# Fitting a helical minibinder to an arginine-rich surface

How does a small protein grip a nonpolar patch surrounded by arginines? It has to cover the patch while accommodating long, positively charged side chains that favor water or polar partners. That is the problem at this site on a polymerase beta nucleotidyltransferase domain-containing protein from Methanofollis.

Target sequence: MDSPGADLFGPETGRLHLLDREERARLLREIGFVMGRFPAVSLGYVFGSFLRGPFHDLDCAVLLSGSFSPYEAMKVARRIEGEIERAIGYLCVVECRVLNDAPVSFAYEVIRTGRAVYVREPAARVRYEAGLISAWQDYRETLVWFNRRYLGGSP

Starting three-helix binder: QSFLELIKSYKNPEVIEKALIYYLLIQDIYEEAEDDDDDDEAEEKIEDLMENVAEFAKEVENQ

In silico complex, binder last:
Amino acid sequence: MDSPGADLFGPETGRLHLLDREERARLLREIGFVMGRFPAVSLGYVFGSFLRGPFHDLDCAVLLSGSFSPYEAMKVARRIEGEIERAIGYLCVVECRVLNDAPVSFAYEVIRTGRAVYVREPAARVRYEAGLISAWQDYRETLVWFNRRYLGGSP
Amino acid sequence: QSFLELIKSYKNPEVIEKALIYYLLIQDIYEEAEDDDDDDEAEEKIEDLMENVAEFAKEVENQ
């Protein structure tokens, strides 16, 4: 049978983790519950490799309601990280990013590739995501225009 | 394309606007999925986005 030494170096000892579909779904629900305990959180996402396959860390992102200084937002994010780490049994490091002041390109990747795990108000989610998609499209159109203008003429 | 047909059924201007904007995201997801074998994951994501828009439409039109 398997040796005891193999158990000491299992998936949780700083290696890549792989979860089956049911365990991943359970953790996503638990993460959503944790985020919902924070009154400041209006939307929460999980993104990155946790959703797709092997992973080292858990990446999440939150949109905070109201007005927060960068310091206040960072403190909320750190508390969310700790509570999620506890809820997942310290499986891995959790990194929580705040969307409110994030670059448009980053926030767009979060909604494109991620999974919404907490939504306080569904209509607010749609308004946020539509605004972000629009801002991303404007940015992309500006870059395309600039590249054509810069590279389109022959010197 | 079935999403574009669904958009035609909406009457509220705000719903139509948000749905057309979401279509841009849906197209990006399709473009990324064409390069590999994760079409099932992309389809599940797109279904979630379509449901989100449909629920928005229901909420706005019931107010």

All structures here are computed, and effects on binding are estimated from those models rather than measured. Each variant is compared with the template, the best design up to that point. Mutations are always in the binder. Residues numbered above 63 belong to the target, and lower numbers mean the binder unless stated otherwise.

## 1. What does K8L do?

Lys8, on helix 1, has no steady contact with the target.

Prediction: Affinity is expected to stay about the same. Leu8 also finds no partner, which probably explains the indifference.

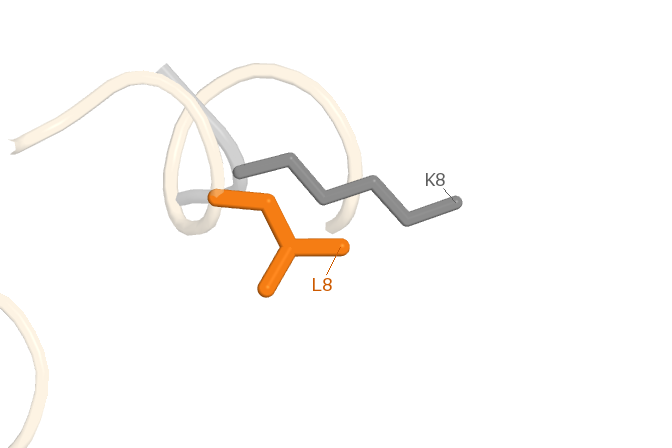
K8L, with no target residue close enough to draw; close-ups show old side chains in gray, new ones in orange and target residues in blue. The close-ups each come from a single predicted structure, whose polar contacts are dashed; only those that persist from model to model count as bonds in the text.

## 2. How does K18R compare?

On helix 2, Lys18 rests against Val126, Arg127 and Ala130.

Prediction: The mutation is expected to reduce affinity, and the binder's placement becomes uncertain. The charge is unchanged, so arginine's broader tip may be a poor fit beside Arg127.

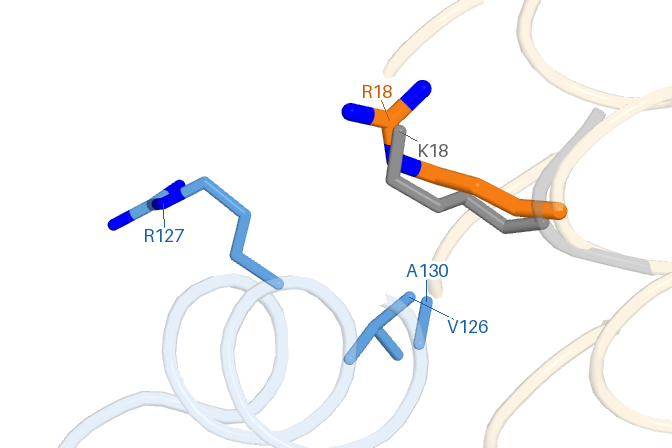
K18R beside target Val126, Arg127 and Ala130.

## 3. What happens with I21M, N52H and F56Q?

Ile21 lies against Ala130 and Ile133. On helix 3, Asn52 meets Arg125, while Phe56 covers Ala123, Val126 and Arg127.

Prediction: Modelled affinity is far lower, with no reliable binding geometry. Trading an aromatic ring for a polar amide could be costly, but the three effects cannot be separated.

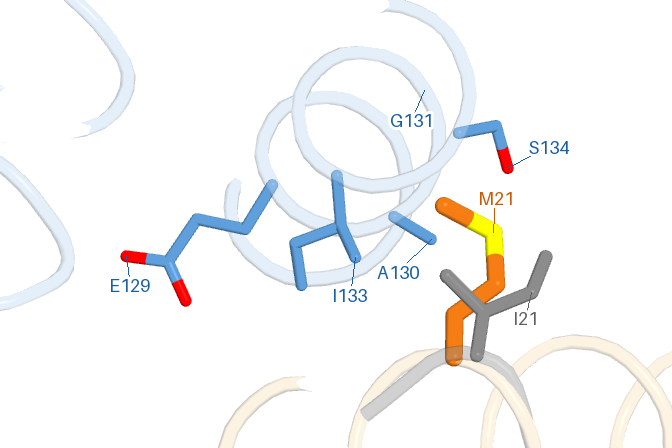
I21M laid onto the template's pose, near target Ala130 and Ile133.

## 4. What about L25F, F56D and E59R?

Leu25, on helix 2, nestles among Tyr108, Ile111, Arg112 and Ile133. Phe56 covers the patch around Val126, and Glu59 grazes Pro122 and Ala123.

Prediction: These mutations are expected to reduce affinity sharply. No convincing complex emerges, perhaps because of crowding at position 25 or a charge facing nonpolar surface at 56.

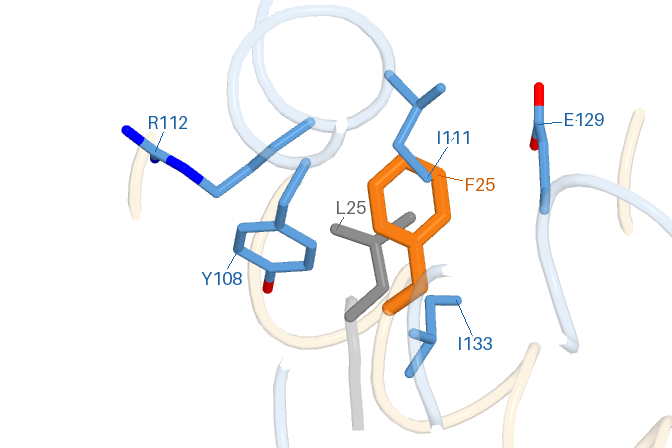
L25F among target Tyr108, Ile111, Arg112 and Ile133.

## 5. What does L24H change?

Leu24, on helix 2, leans on Ile133 and Gln137.

Prediction: Computed affinity is much lower, and the binder cannot be placed with confidence. Histidine's flat, polar ring may be a poor substitute for a branched hydrocarbon here.

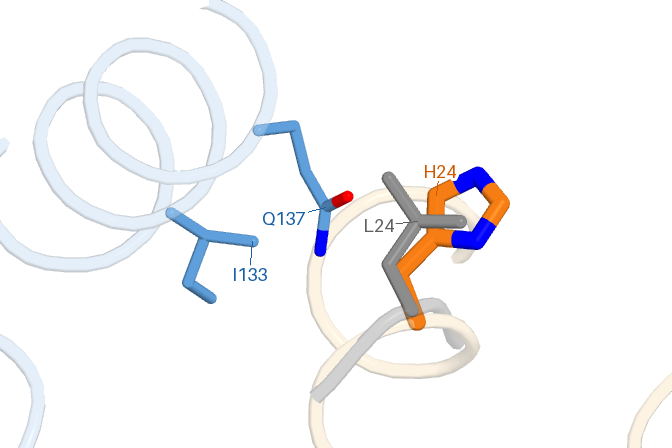
L24H laid onto the template's pose, beside target Ile133 and Gln137.

## 6. How does I21A fare?

Ile21 points from helix 2 toward Ala130 and Ile133.

Prediction: The mutation is expected to enhance affinity, and this variant becomes the template. Ala21 keeps both partners, while Glu32 gains a salt bridge to Arg112 and Leu24 loses touch with Ile133. A lone methyl group may let the helix settle more comfortably against the target.

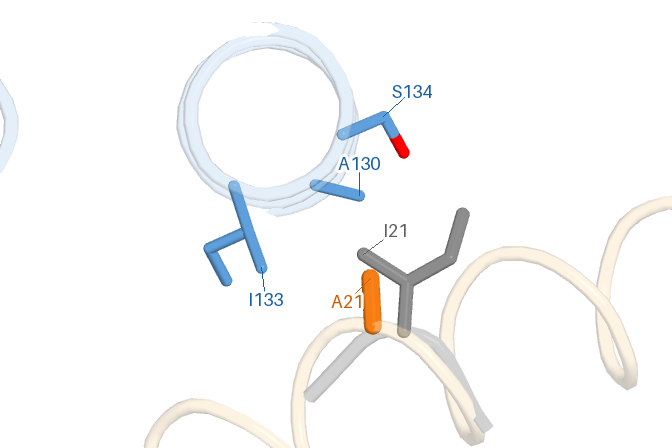
I21A facing target Ala130, Ile133 and Ser134.

## 7. What follows from A21I, L49R and N52R?

Ala21 touches Ala130 and Ile133. On helix 3, Leu49 brushes Arg125 and Glu129, and Asn52 contacts Arg125 and Val126.

Prediction: Modelled affinity is far lower, with no dependable pose. Restoring isoleucine undoes the previous gain, and the added arginines may also repel Arg125.

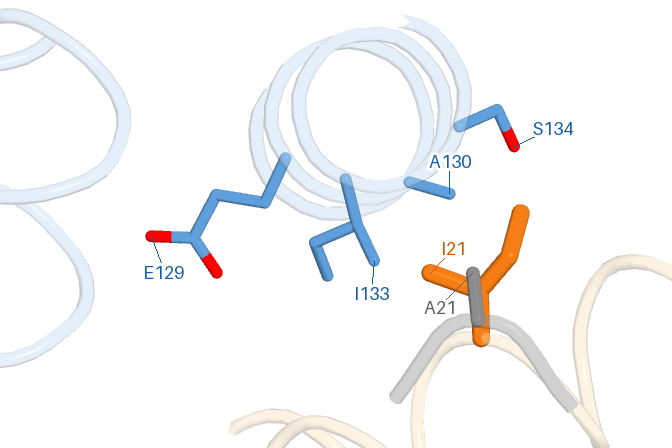
A21I laid onto the template's pose, near target Ala130 and Ile133.

## 8. What do A21M, D28M and E32V do together?

Along helix 2, Ala21 faces Ala130 and Ile133, Asp28 hydrogen-bonds to Tyr108 and pairs with Arg140, and Glu32 pairs with Arg112.

Prediction: The combination is expected to reduce affinity greatly, and the complex is poorly defined. Extra bulk at 21 and the removal of two paired acids are both plausible causes.

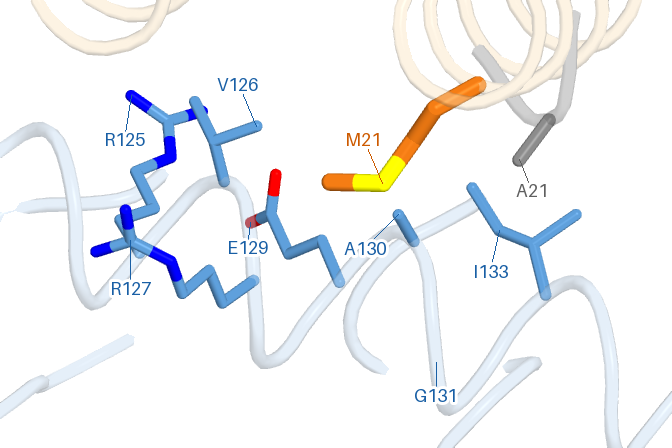
A21M laid onto the template's pose, near target Glu129, Ala130 and Ile133.

## 9. What about E41I, L49Y and N52A?

All three sit on helix 3. Glu41 only skims Arg115, as Leu49 does Arg125 and Glu129, while Asn52 rests on Arg125 and Val126.

Prediction: Computed affinity is higher, and all three mutations enter the template. Tyr49 hydrogen-bonds to the backbone of Ile111. Ile41 lightly touches target Leu51 and Arg52, and Ala52 only just reaches Arg125 and Val126. Elsewhere, Lys45 gains contact with Arg115, and Glu32 still touches Arg112 but loses the salt bridge. Tyrosine's reach and hydroxyl offer a possible explanation, though its contribution is not isolated.

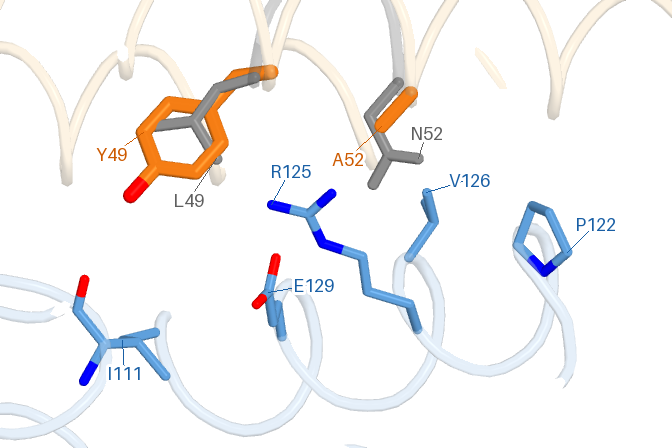
N52A and L49Y near target Ile111, Arg125, Val126 and Glu129.

## 10. How does D40E compare?

Asp40, early in helix 3, has no consistent target partner.

Prediction: Little change in affinity is expected, so the template stays. The longer Glu40 reaches target Arg21, but this salt bridge may barely repay the cost of displacing water.

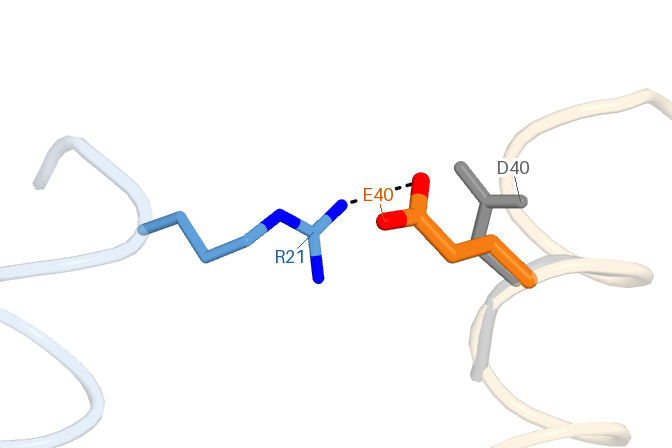
D40E beside target Arg21.

## 11. What does K18I do?

Lys18 still lies across Val126, Arg127 and Ala130.

Prediction: Modelled affinity is similar, and the template is kept. Ile18 retains Val126 and Ala130, suggesting that hydrocarbon matters more here than charge. Tyr22 gains contact with Ala130, while Asp38 loses its salt bridge and Lys45 some backbone hydrogen bonds.

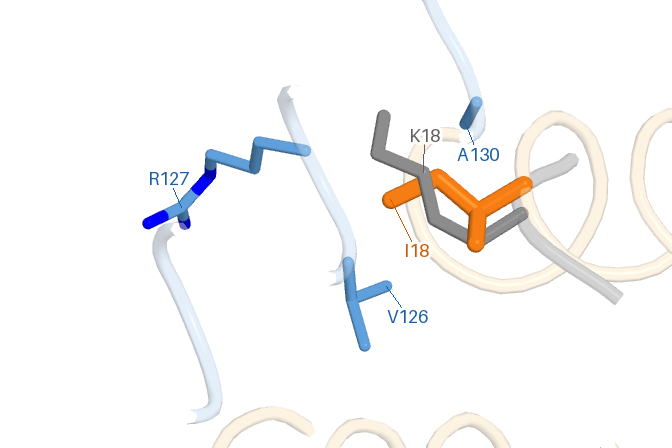
K18I beside target Val126, Arg127 and Ala130.

## 12. What happens with V15A, K18V and E32D?

On helix 2, Val15 has no steady partner, Lys18 meets Val126, Arg127 and Ala130, and Glu32 rests against Arg112.

Prediction: Expected affinity holds level, and nothing is carried forward. Val18 touches Val126 and Ala130 as isoleucine does, and Asp32 forms a salt bridge with Arg112. Lys45 rearranges its backbone hydrogen bonds, so gains and losses may cancel.

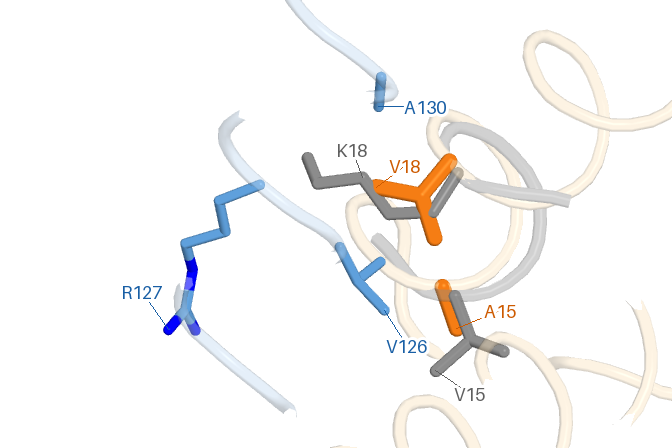
K18V and V15A with target Val126, Arg127 and Ala130.

## 13. How do K18I, D38N and K45Q fare?

Lys18 contacts Val126, Arg127 and Ala130, and the loop residue Asp38 pairs with target Arg52. Lys45, on helix 3, lies along Arg115 and hydrogen-bonds to the backbone of Ile111, Arg112 and Gly114.

Prediction: Together they are expected to enhance affinity, giving a new template. Gln45 keeps those backbone bonds and adds a hydrogen bond to target Arg52, which now pairs with Asp39 as Asn38 disengages. Ile18 covers Val126 and Ala130. Since K18I alone makes little difference, removing a positive charge at 45, amid arginines, is a plausible but unproven cause.

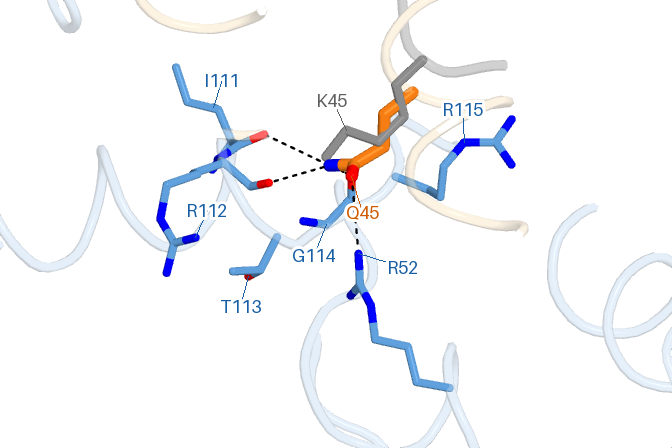
K45Q, with the old binder laid onto the new pose, near target Arg52, Ile111, Arg112 and Gly114.

## 14. What follows from Q1M, Y22T and D40E?

Gln1 has no steady partner, and Asp40 now pairs with target Arg21. Tyr22, on helix 2, spreads over Val126, Glu129, Ala130 and Ile133, hydrogen-bonding to Glu129.

Prediction: Computed affinity is about the same, and the template stands. Met1 stays free, Glu40 keeps the salt bridge, and Thr22 merely grazes Ile133. New contacts from Tyr49 to Glu129 and Ile18 to Arg127 may offset the missing ring.

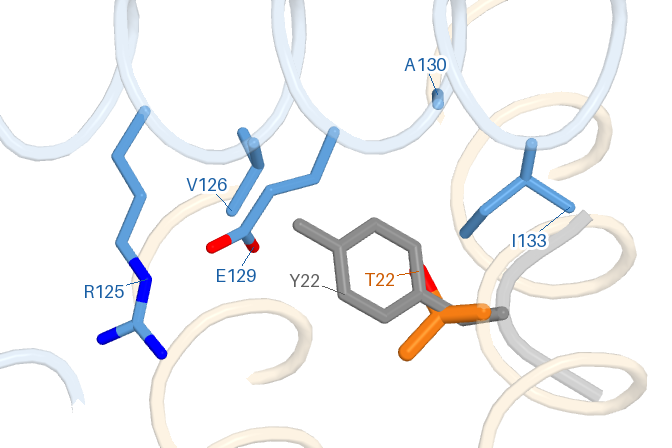
Y22T near target Val126, Glu129, Ala130 and Ile133.

## 15. What do K8L, D39Y and D40E change?

Lys8 is off the interface, while Asp39 in the loop and Asp40 pair with target Arg52 and Arg21, respectively.

Prediction: No clear shift in affinity is expected, so the template remains. Leu8 and Tyr39 make no lasting contact, and Glu40 preserves its pairing. The loop's salt bridge appears dispensable.

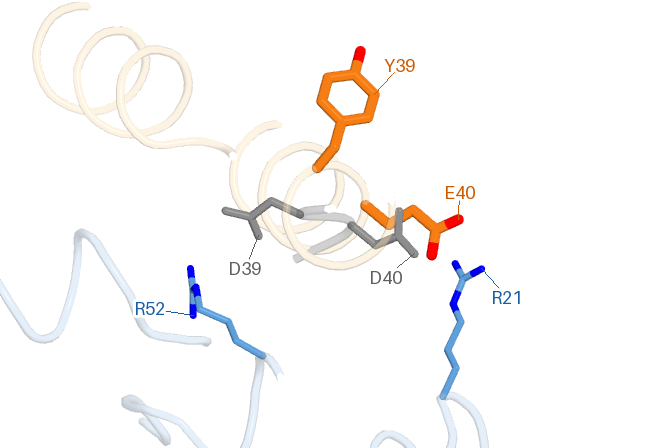
D40E and D39Y with target Arg21 and Arg52.

## 16. What about L24K, Q45S and Y49E?

Leu24 touches Gln137. Gln45 hydrogen-bonds to target Arg52 and the backbone around Arg112, while Tyr49 bonds to the Ile111 backbone and leans on Arg125.

Prediction: Modelled affinity is far lower, with no trustworthy pose. Serine and glutamate probably cannot reproduce those backbone bonds, and lysine puts a charge where histidine has already fared poorly. Any of the three could contribute.

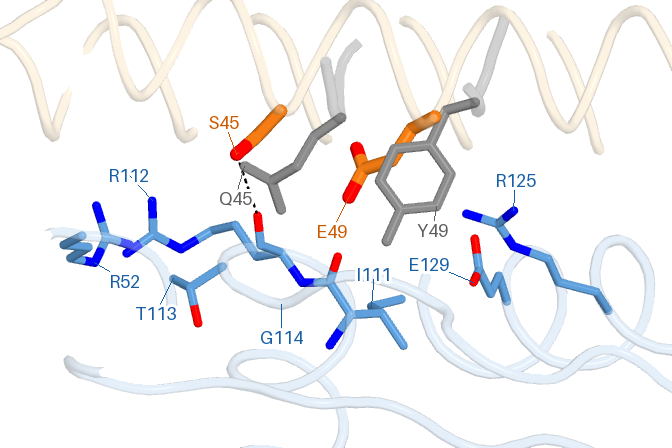
Q45S and Y49E near target Arg52, Ile111, Gly114 and Arg125.

## 17. How does Q45R compare?

Gln45's neutral amide links target Arg52 with the backbone of Ile111, Arg112 and Gly114.

Prediction: This swap is expected to reduce affinity. Arg45 lies against Thr113, Gly114 and Arg115 but retains only the backbone bond to Arg112. It also brings positive charge close to target Arg52, which loses contact with Asp39 and Ile41. Repulsion and lost hydrogen bonds likely outweigh the added packing.

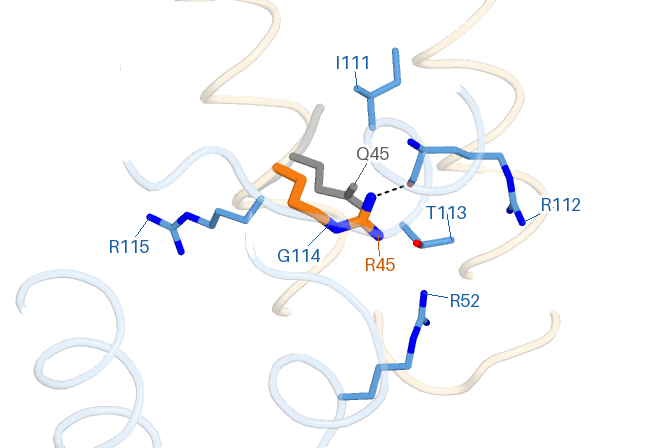
Q45R beside target Arg52 and the stretch from Ile111 to Arg115.

## 18. What happens with E17L, D39P and D40E?

Glu17, on helix 2, lacks a steady partner. Asp39 pairs with target Arg52, and Asp40 with target Arg21.

Prediction: Computed affinity is essentially unchanged, as is the template. Neither Leu17 nor Pro39 engages the target, while Glu40 maintains its salt bridge. Again, the acid at 39 seems optional.

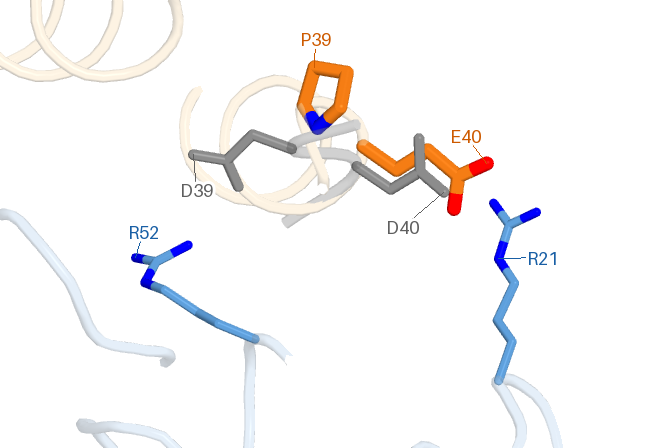
D40E and D39P with target Arg21 and Arg52.

## 19. What do L4R, K8N and D48Y do together?

Leu4 and Lys8, on helix 1, make no steady target contact. Asp48, on helix 3, forms a salt bridge with Arg125.

Prediction: Expected affinity is much lower. Tyr48 rests on Arg115 instead, Arg4 and Asn8 stay off the interface, and Asp28, Asp39 and Ile41 each lose contacts. Losing the Arg125 pairing is a likely cause, although L4R could also disturb the binder's own fold.

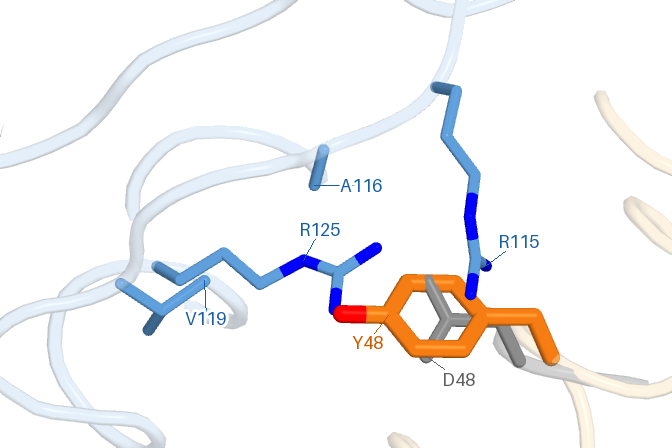
D48Y near target Arg115, Ala116, Val119 and Arg125.

## What this target wants from a binder

The best design is variant 13, carrying K18I, I21A, D38N, E41I, K45Q, L49Y and N52A. Its predicted affinity is far higher than the starting binder's, and its interface is modelled with confidence.

Final sequence: QSFLELIKSYKNPEVIEIALAYYLLIQDIYEEAEDDDNDDIAEEQIEDYMEAVAEFAKEVENQ

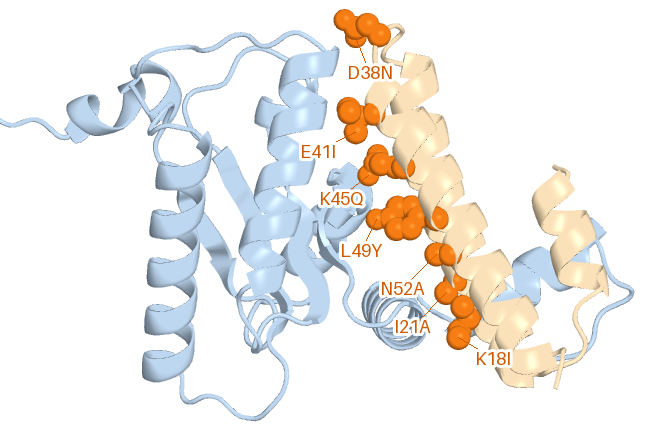
The final complex, with the target in pale blue, the binder in pale orange and side chains that differ from the start as orange spheres.

On helix 2, the predictions favor a closely fitted nonpolar face: small alanine at 21, leucine at 24, and a side chain at 18 that offers hydrocarbon to Val126 and Ala130. Leu25 and helix 3's Phe56 extend this packing, though they are only changed alongside other residues. Tyr22 appears replaceable despite its broad contact.

Around that face, the favored design has neutral Gln45 and Tyr49 hydrogen-bonding to target backbone, Asp28 bonding to Tyr108, and acids meeting arginines, notably Asp48 with Arg125. Not every salt bridge counts equally: position 39 tolerates losing its acid, and 40 accepts aspartate or glutamate.

The predictions argue against bulk at 21, histidine at 24 and arginine at 18 or 45. Less directly, the combined mutations warn against polar replacements for Phe56, arginines facing Arg125, and stripping the acids from positions 28, 32 and 48.